# A nanobody against a DUF86 domain-containing protein

One arginine stands out on this patch of a DUF86 domain-containing protein, a positive charge among glutamates and aspartates. A nanobody (VHH) is modelled against the helices and loops around it.

Target sequence: MKDEVLSKLEKLQEYLRILRNYRSHSLEDLKKDVTLRGAVERYLEVSIECCLDIGEMIISWERARKPETYREVIEILGEIGVLPGDFADKFAPAAGFRNILVHMYAEIDVERVYLYLQRDLEDIEKFAVFVARYLEELAD

Starting nanobody: QVQLVESGGGLVQAGGSLRLSCAASGSISSANRMGWYRQAPGKQRELVAAIYSTGRTNYADSVKGRFTLSRDNAKNTVYLQMNSLKPEDTAVYYCNVIQKSEYWGQGTQVTVSS

Every structure and binding effect here comes from computation, and none has been measured. Numbering is sequential along each chain and follows no antibody scheme. Mutations are always in the nanobody, and each mutant is compared with the parent, the best design so far.

At the outset, the nanobody's CDR1 and CDR2 meet the target's Gly78–Gly81 stretch, and CDR2 also reaches Glu62. CDR3 runs along target Gly85 and Asp86 and touches that arginine, Arg133. Both loop and framework residues contact target Glu137.

## CDR1 and CDR2 beside target Glu79

Problem: Is Ser53→Asp, in CDR2, a favourable change for binding?

Solution: No, it is predicted to be unfavourable. Ser53 hydrogen-bonds to the backbone of target Glu79, whereas the mutant has no reliable pose. Aspartate cannot donate a hydrogen bond as serine does, and its charge may be unwelcome beside a glutamate.

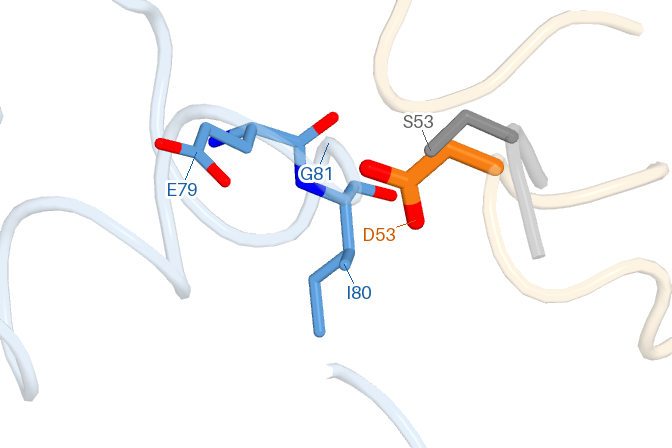
Ser53→Asp overlaid on the parent's pose near target Glu79, Ile80 and Gly81, with the old side chain gray, the new one orange and target residues blue. Throughout, dashed lines are the polar contacts of just the one model drawn; a bond that most other predictions lack is treated as absent in the text.

Problem: With Asn32→His, in CDR1, is binding tightened or loosened?

Solution: Loosened, by the look of the prediction. Asn32 hydrogen-bonds to the backbone of target Gly78 and rests against Glu79. The mutant cannot be placed with confidence, perhaps because the ring needs more room.

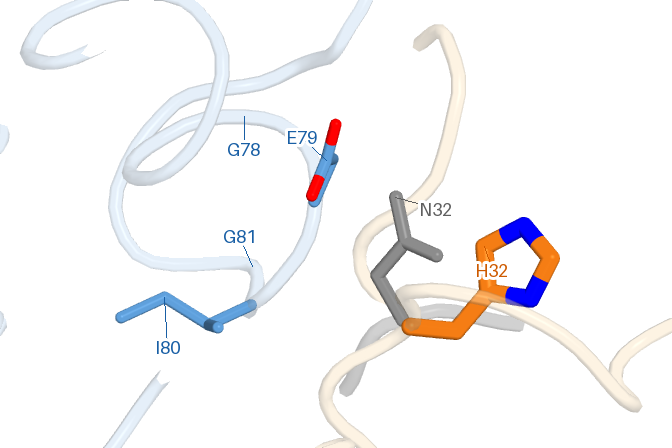
Asn32→His beside target Gly78 to Gly81.

## CDR3 along target Pro84 to Asp86

Problem: Does Ser101→Pro, in CDR3, impair binding?

Solution: Yes, predicted binding is impaired. Ser101 only grazes target Pro84 and Asp86, yet the mutant's pose is uncertain. Proline restricts the backbone and may disturb the main-chain hydrogen bonds that neighbouring Gln99 and Lys100 make to the target.

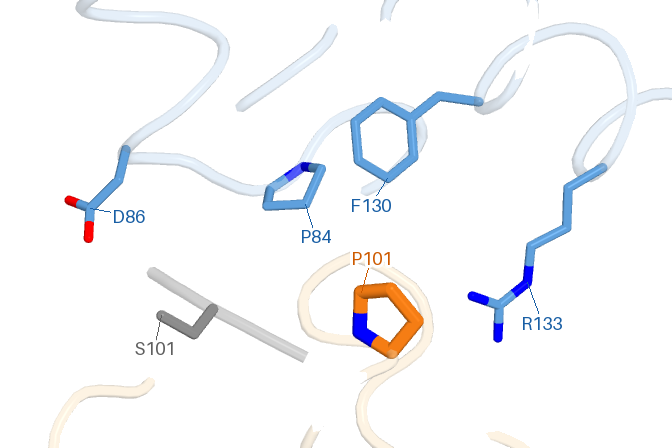
Ser101→Pro overlaid on the parent's pose, with target Pro84, Asp86, Phe130 and Arg133.

Problem: Could Lys100→Tyr, next door, weaken the interaction?

Solution: Yes, it is expected to. Lys100 pairs its backbone with target Gly85 and Asp86, lies against Asp86 and forms a salt bridge with Asp89. No dependable pose emerges with tyrosine, whose neutral ring plausibly suits this acidic stretch less well.

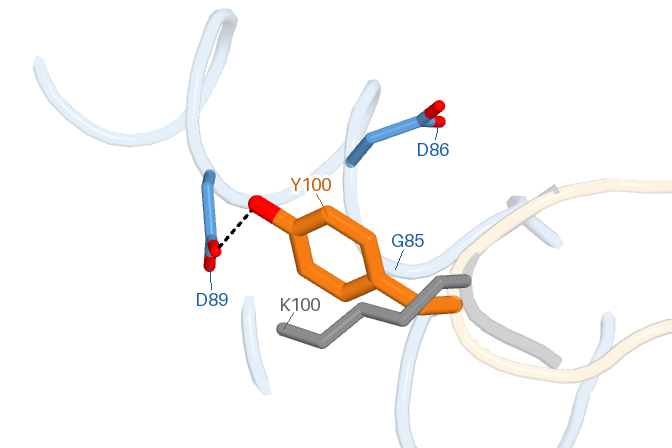
Lys100→Tyr with target Gly85, Asp86 and Asp89.

## CDR2 between target Glu62 and Glu137

Problem: Would you call Asn58→Ile, in CDR2, favourable?

Solution: It is neutral in the prediction, neither favourable nor harmful. Asn58 brushes target Glu137, Leu138 and Ala139, while isoleucine settles against Glu137. A nonpolar contact with a charged residue seems to add little.

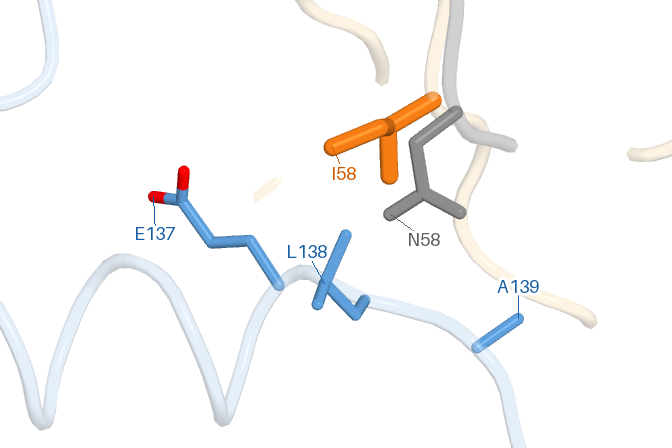
Asn58→Ile with target Glu137, Leu138 and Ala139.

Problem: With Thr54→Asp and Arg56→Thr together in CDR2, is binding tighter or looser?

Solution: Looser, as modelled. Thr54 hydrogen-bonds to target Glu62 and touches Ile80, and Arg56 lies against Glu62 in a salt bridge. The mutant has no trustworthy pose. Adding a negative charge and removing a positive one near Glu62 could both hurt, but their effects cannot be separated.

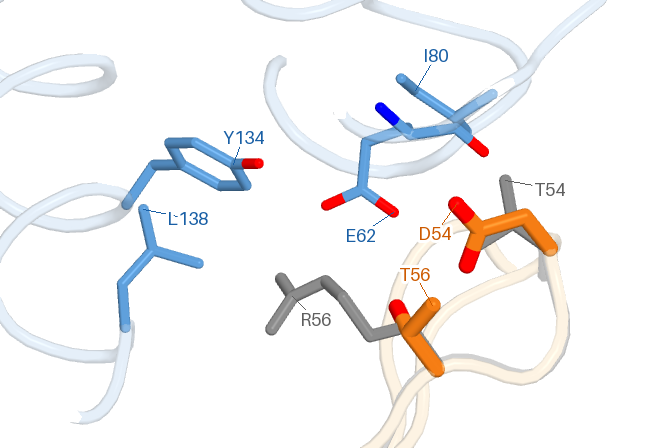
Thr54→Asp and Arg56→Thr overlaid on the parent's pose, with target Glu62, Ile80, Tyr134 and Leu138.

Problem: Does Asn58→Tyr impair binding?

Solution: Yes, it is computed to do so. Asparagine's light touch on target Glu137 to Ala139 gives way to an uncertain pose. Since isoleucine is tolerated, the larger ring may simply be too much for this edge.

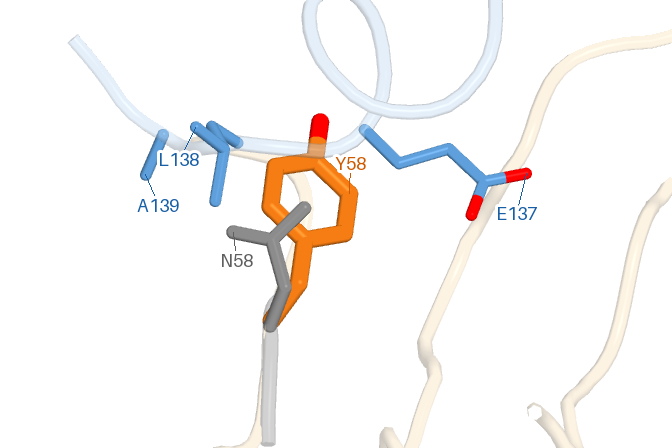
Asn58→Tyr overlaid on the parent's pose, with target Glu137, Leu138 and Ala139.

Problem: Could Tyr52→Ser, in CDR2, weaken the interaction?

Solution: Yes, the prediction is that it does. Tyr52 packs against target Gly81 and Tyr134 and hydrogen-bonds to Glu137. The mutant finds no convincing pose; serine keeps a hydroxyl but is probably too short to fill the space.

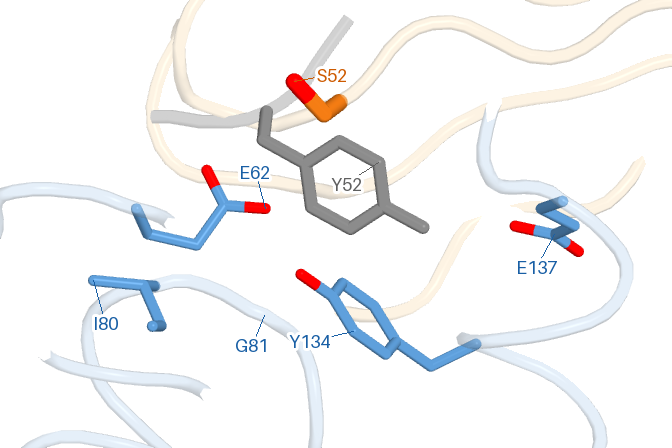
Tyr52→Ser with target Glu62, Ile80, Gly81, Tyr134 and Glu137.

## CDR3 at target Arg133

Problem: Could you say whether Glu102→Asp, in CDR3, is favourable?

Solution: Yes, it is predicted to be favourable. Both acids form a salt bridge with target Arg133, so the contacts do not explain the gain. The shorter side chain may give up less freedom on pairing. This mutant becomes the parent.

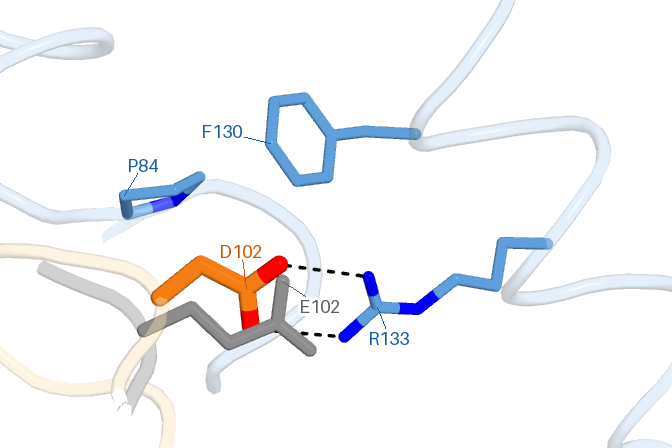
Glu102→Asp with target Pro84, Phe130 and Arg133.

## CDR1 and CDR2 around target Gly81

Problem: Now that Asp102 is in place, does Asn32→His tighten or loosen binding?

Solution: It again loosens predicted binding. Asparagine's hydrogen bond to the backbone of target Gly78 is exchanged for one to the backbone of Glu79, and histidine touches both Glu79 and Gly81. Added contact need not mean a better fit, and the ring may crowd this turn.

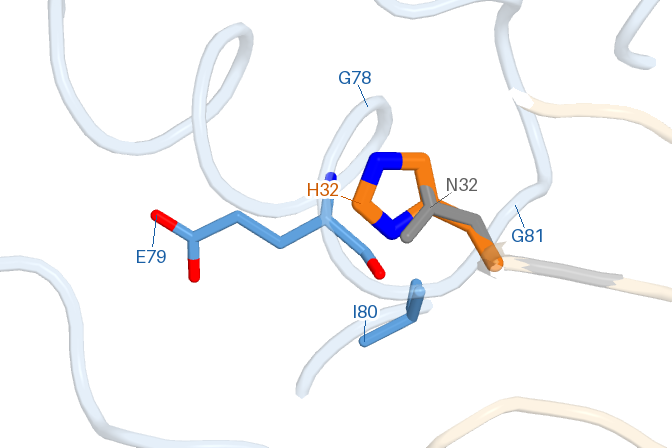
Asn32→His with target Gly78 to Gly81.

Problem: Does Tyr52→Leu impair binding?

Solution: No, modelled binding is left about intact. Leucine loses tyrosine's contact with target Gly81 and its hydrogen bond to Glu137, but keeps Tyr134 and touches Glu62. Binder Ser53 and Arg56 gain hydrogen bonds to the backbones of target Ile80 and Trp61, respectively, which may compensate. Evidently an aromatic ring is not essential, and the parent keeps Tyr52.

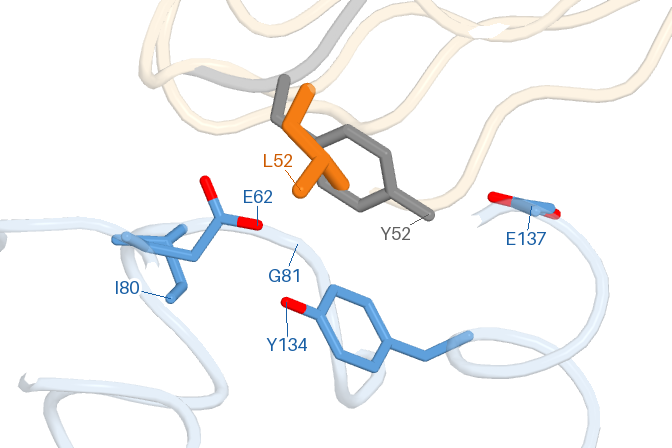
Tyr52→Leu with target Glu62, Ile80, Gly81, Tyr134 and Glu137.

## CDR3 between target Asp86 and Arg133

Problem: Could Asn96→Asp with Lys100→Arg, both in CDR3, weaken the interaction?

Solution: Yes, the pair is expected to weaken it greatly. Asn96 hydrogen-bonds to target Arg133, while Lys100 pairs with the Gly85–Asp86 backbone and rests on Asp86. The mutant cannot be reliably positioned. Both new charges look complementary to the target, so these contacts offer no clear explanation, and neither mutation can be blamed alone.

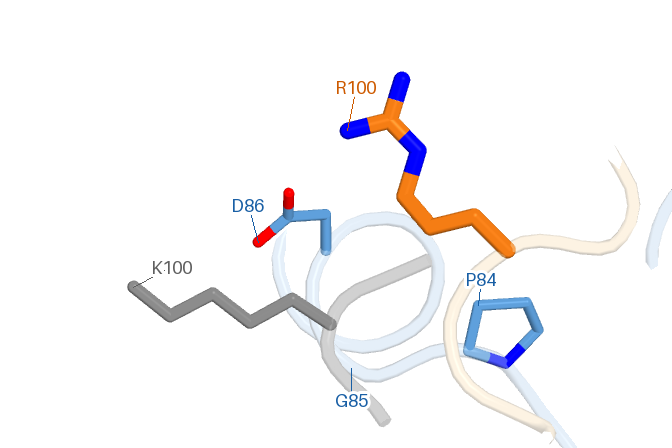
Lys100→Arg overlaid on the parent's pose, with target Pro84, Gly85 and Asp86.

## CDR1 and CDR2 from target Glu79 to Glu137

Problem: Is Ser53→Arg a favourable change?

Solution: No, it is strongly unfavourable in the prediction. Serine's hydrogen bond to the backbone of target Glu79 gives way to an unresolved pose. With both aspartate and arginine faring poorly, size and hydrogen-bond geometry probably matter more here than charge.

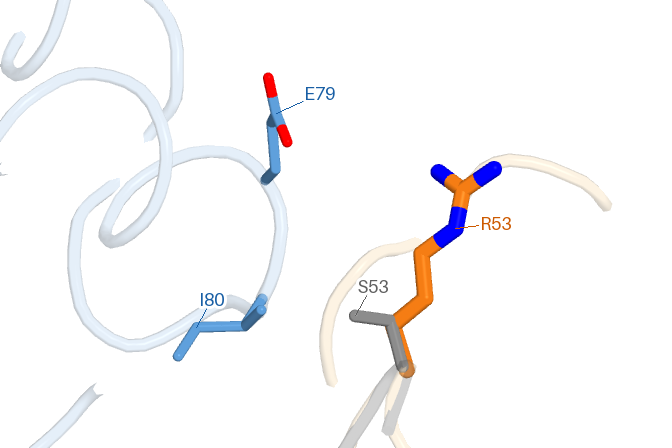
Ser53→Arg with target Glu79 and Ile80.

Problem: With Arg33→Asn, in CDR1, is binding tightened or loosened?

Solution: Much loosened, going by the model. Arg33 touches target Gly81 and forms a salt bridge with Glu137, despite lying near the like charge of Arg133. Asparagine yields no credible pose. The salt bridge is apparently worth more than any relief from repulsion.

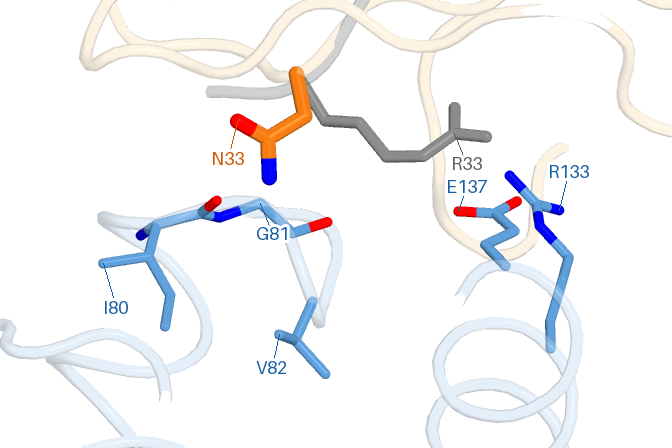
Arg33→Asn overlaid on the parent's pose, with target Ile80, Gly81, Val82, Arg133 and Glu137.

Problem: Does Ser53→Ala impair binding?

Solution: Yes, computed binding is impaired. Alanine nestles against target Ile80 but lacks serine's hydrogen bond to the Glu79 backbone. Small size alone is therefore not enough, and the hydroxyl seems to matter.

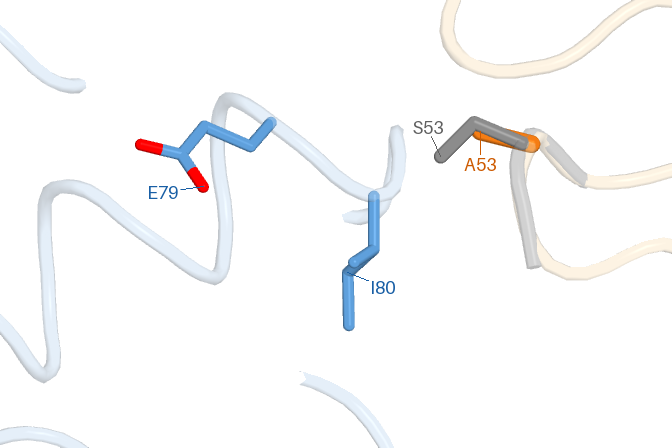
Ser53→Ala with target Glu79 and Ile80.

Problem: Could Asn32→Gly weaken the interaction?

Solution: Unlikely; it is predicted to strengthen it. Glycine gives up the hydrogen bond to target Gly78 and the packing against Glu79, and only skims Glu79 to Gly81. Lost contacts cannot explain a gain, but less bulk or a freer backbone may let CDR1 settle, which would fit histidine's poor showing. Gly32 joins Asp102 in the parent.

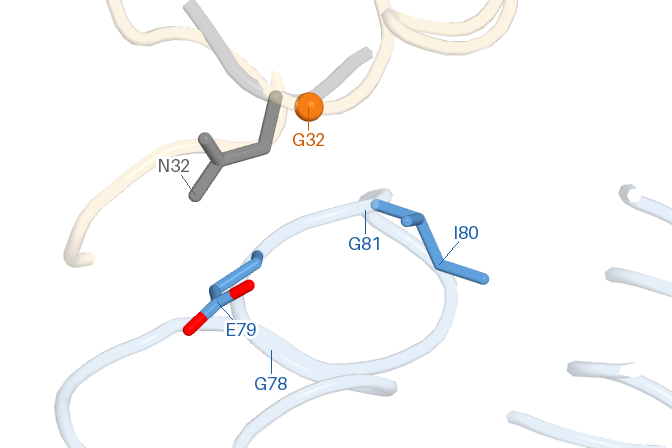
Asn32→Gly with target Gly78 to Gly81.

Problem: Are Gly32→Lys and Tyr52→Lys favourable together?

Solution: No, the pair is modelled as unfavourable. Lys32 presses against target Ile80 and Gly81, which glycine hardly touches. Lys52 trades tyrosine's contacts with Tyr134 and Glu137 for a salt bridge to Glu62, while binder Arg56 loses its own bridge to that residue.

Binder Arg33 and Ile98 also lose touch with target Gly81, although Leu47 and Ala50 gain contacts with Glu136 and Glu137, respectively. Bulk at position 32 or competition for Glu62 could be responsible; this mutant cannot tell us which.

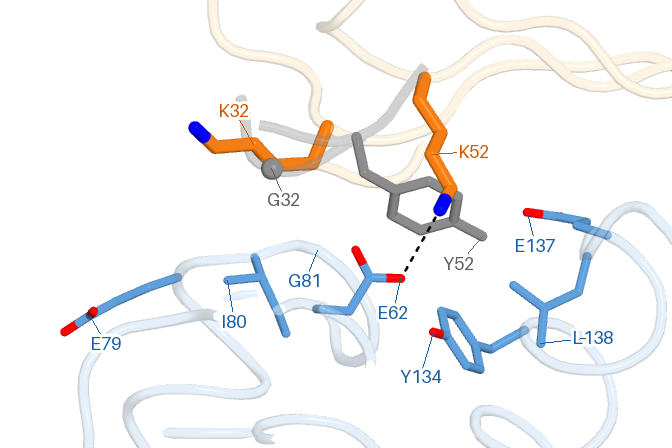
Gly32→Lys and Tyr52→Lys with target Glu62, Glu79 to Gly81, Tyr134, Glu137 and Leu138.

Problem: With Arg33→Lys and Tyr52→Arg, is binding tightened or loosened?

Solution: Tightened, by the look of the prediction. Lys33 keeps the salt bridge to target Glu137 and stays near Arg133, but loses arginine's packing against Gly81 and Glu137. Tyr52 touches target Tyr134 and hydrogen-bonds to Glu137. Arg52 keeps the Tyr134 contact, forms salt bridges with both Glu62 and Glu137, and hydrogen-bonds to the backbones of Ile80 and Gly81.

Elsewhere, binder Thr54 gains contact with target Ala64, and Asn58 loses its packing and hydrogen bond with Glu137. Arginine's broad, positive tip seems well suited to a space lined by acids and carbonyls, and the slimmer Lys33 may make room for it. The credit belongs to the pair, and both are kept.

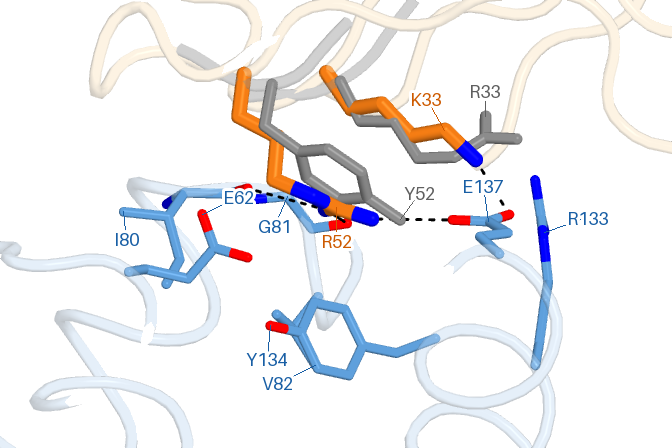
Arg33→Lys and Tyr52→Arg with target Glu62, Ile80 to Val82, Arg133, Tyr134 and Glu137.

## The whole interface

The best design carries Asn32→Gly, Arg33→Lys, Tyr52→Arg and Glu102→Asp. It is predicted to bind far better than the starting nanobody, and its interface is modelled with confidence.

Final nanobody: QVQLVESGGGLVQAGGSLRLSCAASGSISSAGKMGWYRQAPGKQRELVAAIRSTGRTNYADSVKGRFTLSRDNAKNTVYLQMNSLKPEDTAVYYCNVIQKSDYWGQGTQVTVSS

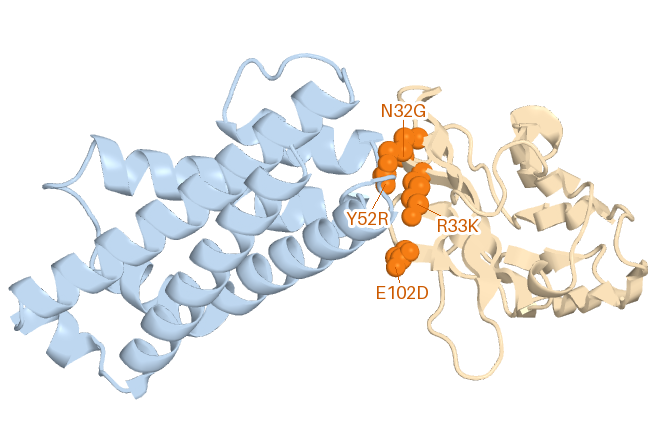
The final complex, with the target pale blue, the binder pale orange and the side chains that differ from the start as orange spheres.

So what does this target want? For its Glu62 and Glu137, the predictions favor long, positive binder side chains: Lys33 and Arg52 as a pair, with Arg56 beside Glu62. Framework Tyr37 and Leu47 also support Glu137. At target Arg133 they favor a short acid, Asp102, with Asn96 retained as a hydrogen-bond partner.

Along the target's Glu79–Gly81 stretch, the favored binder residues are glycine at 32 and serine, with its small hydroxyl, at 53. The best model also keeps Thr54 against target Ala64 and Ile80, Ile98 against Gly81 and Pro84, and the backbone of Gln99 and Lys100 paired with the Gly85–Asp86 segment.

The predictions argue against bulk at binder position 32, replacing Ser53, short neutral side chains at 33 or 52, tyrosine at 58 or 100, and proline at 101. They also disfavor three pairs: Asp54 with Thr56, Asp96 with Arg100, and Lys32 with Lys52. Complementary charge appears to help only where the side chain also fits.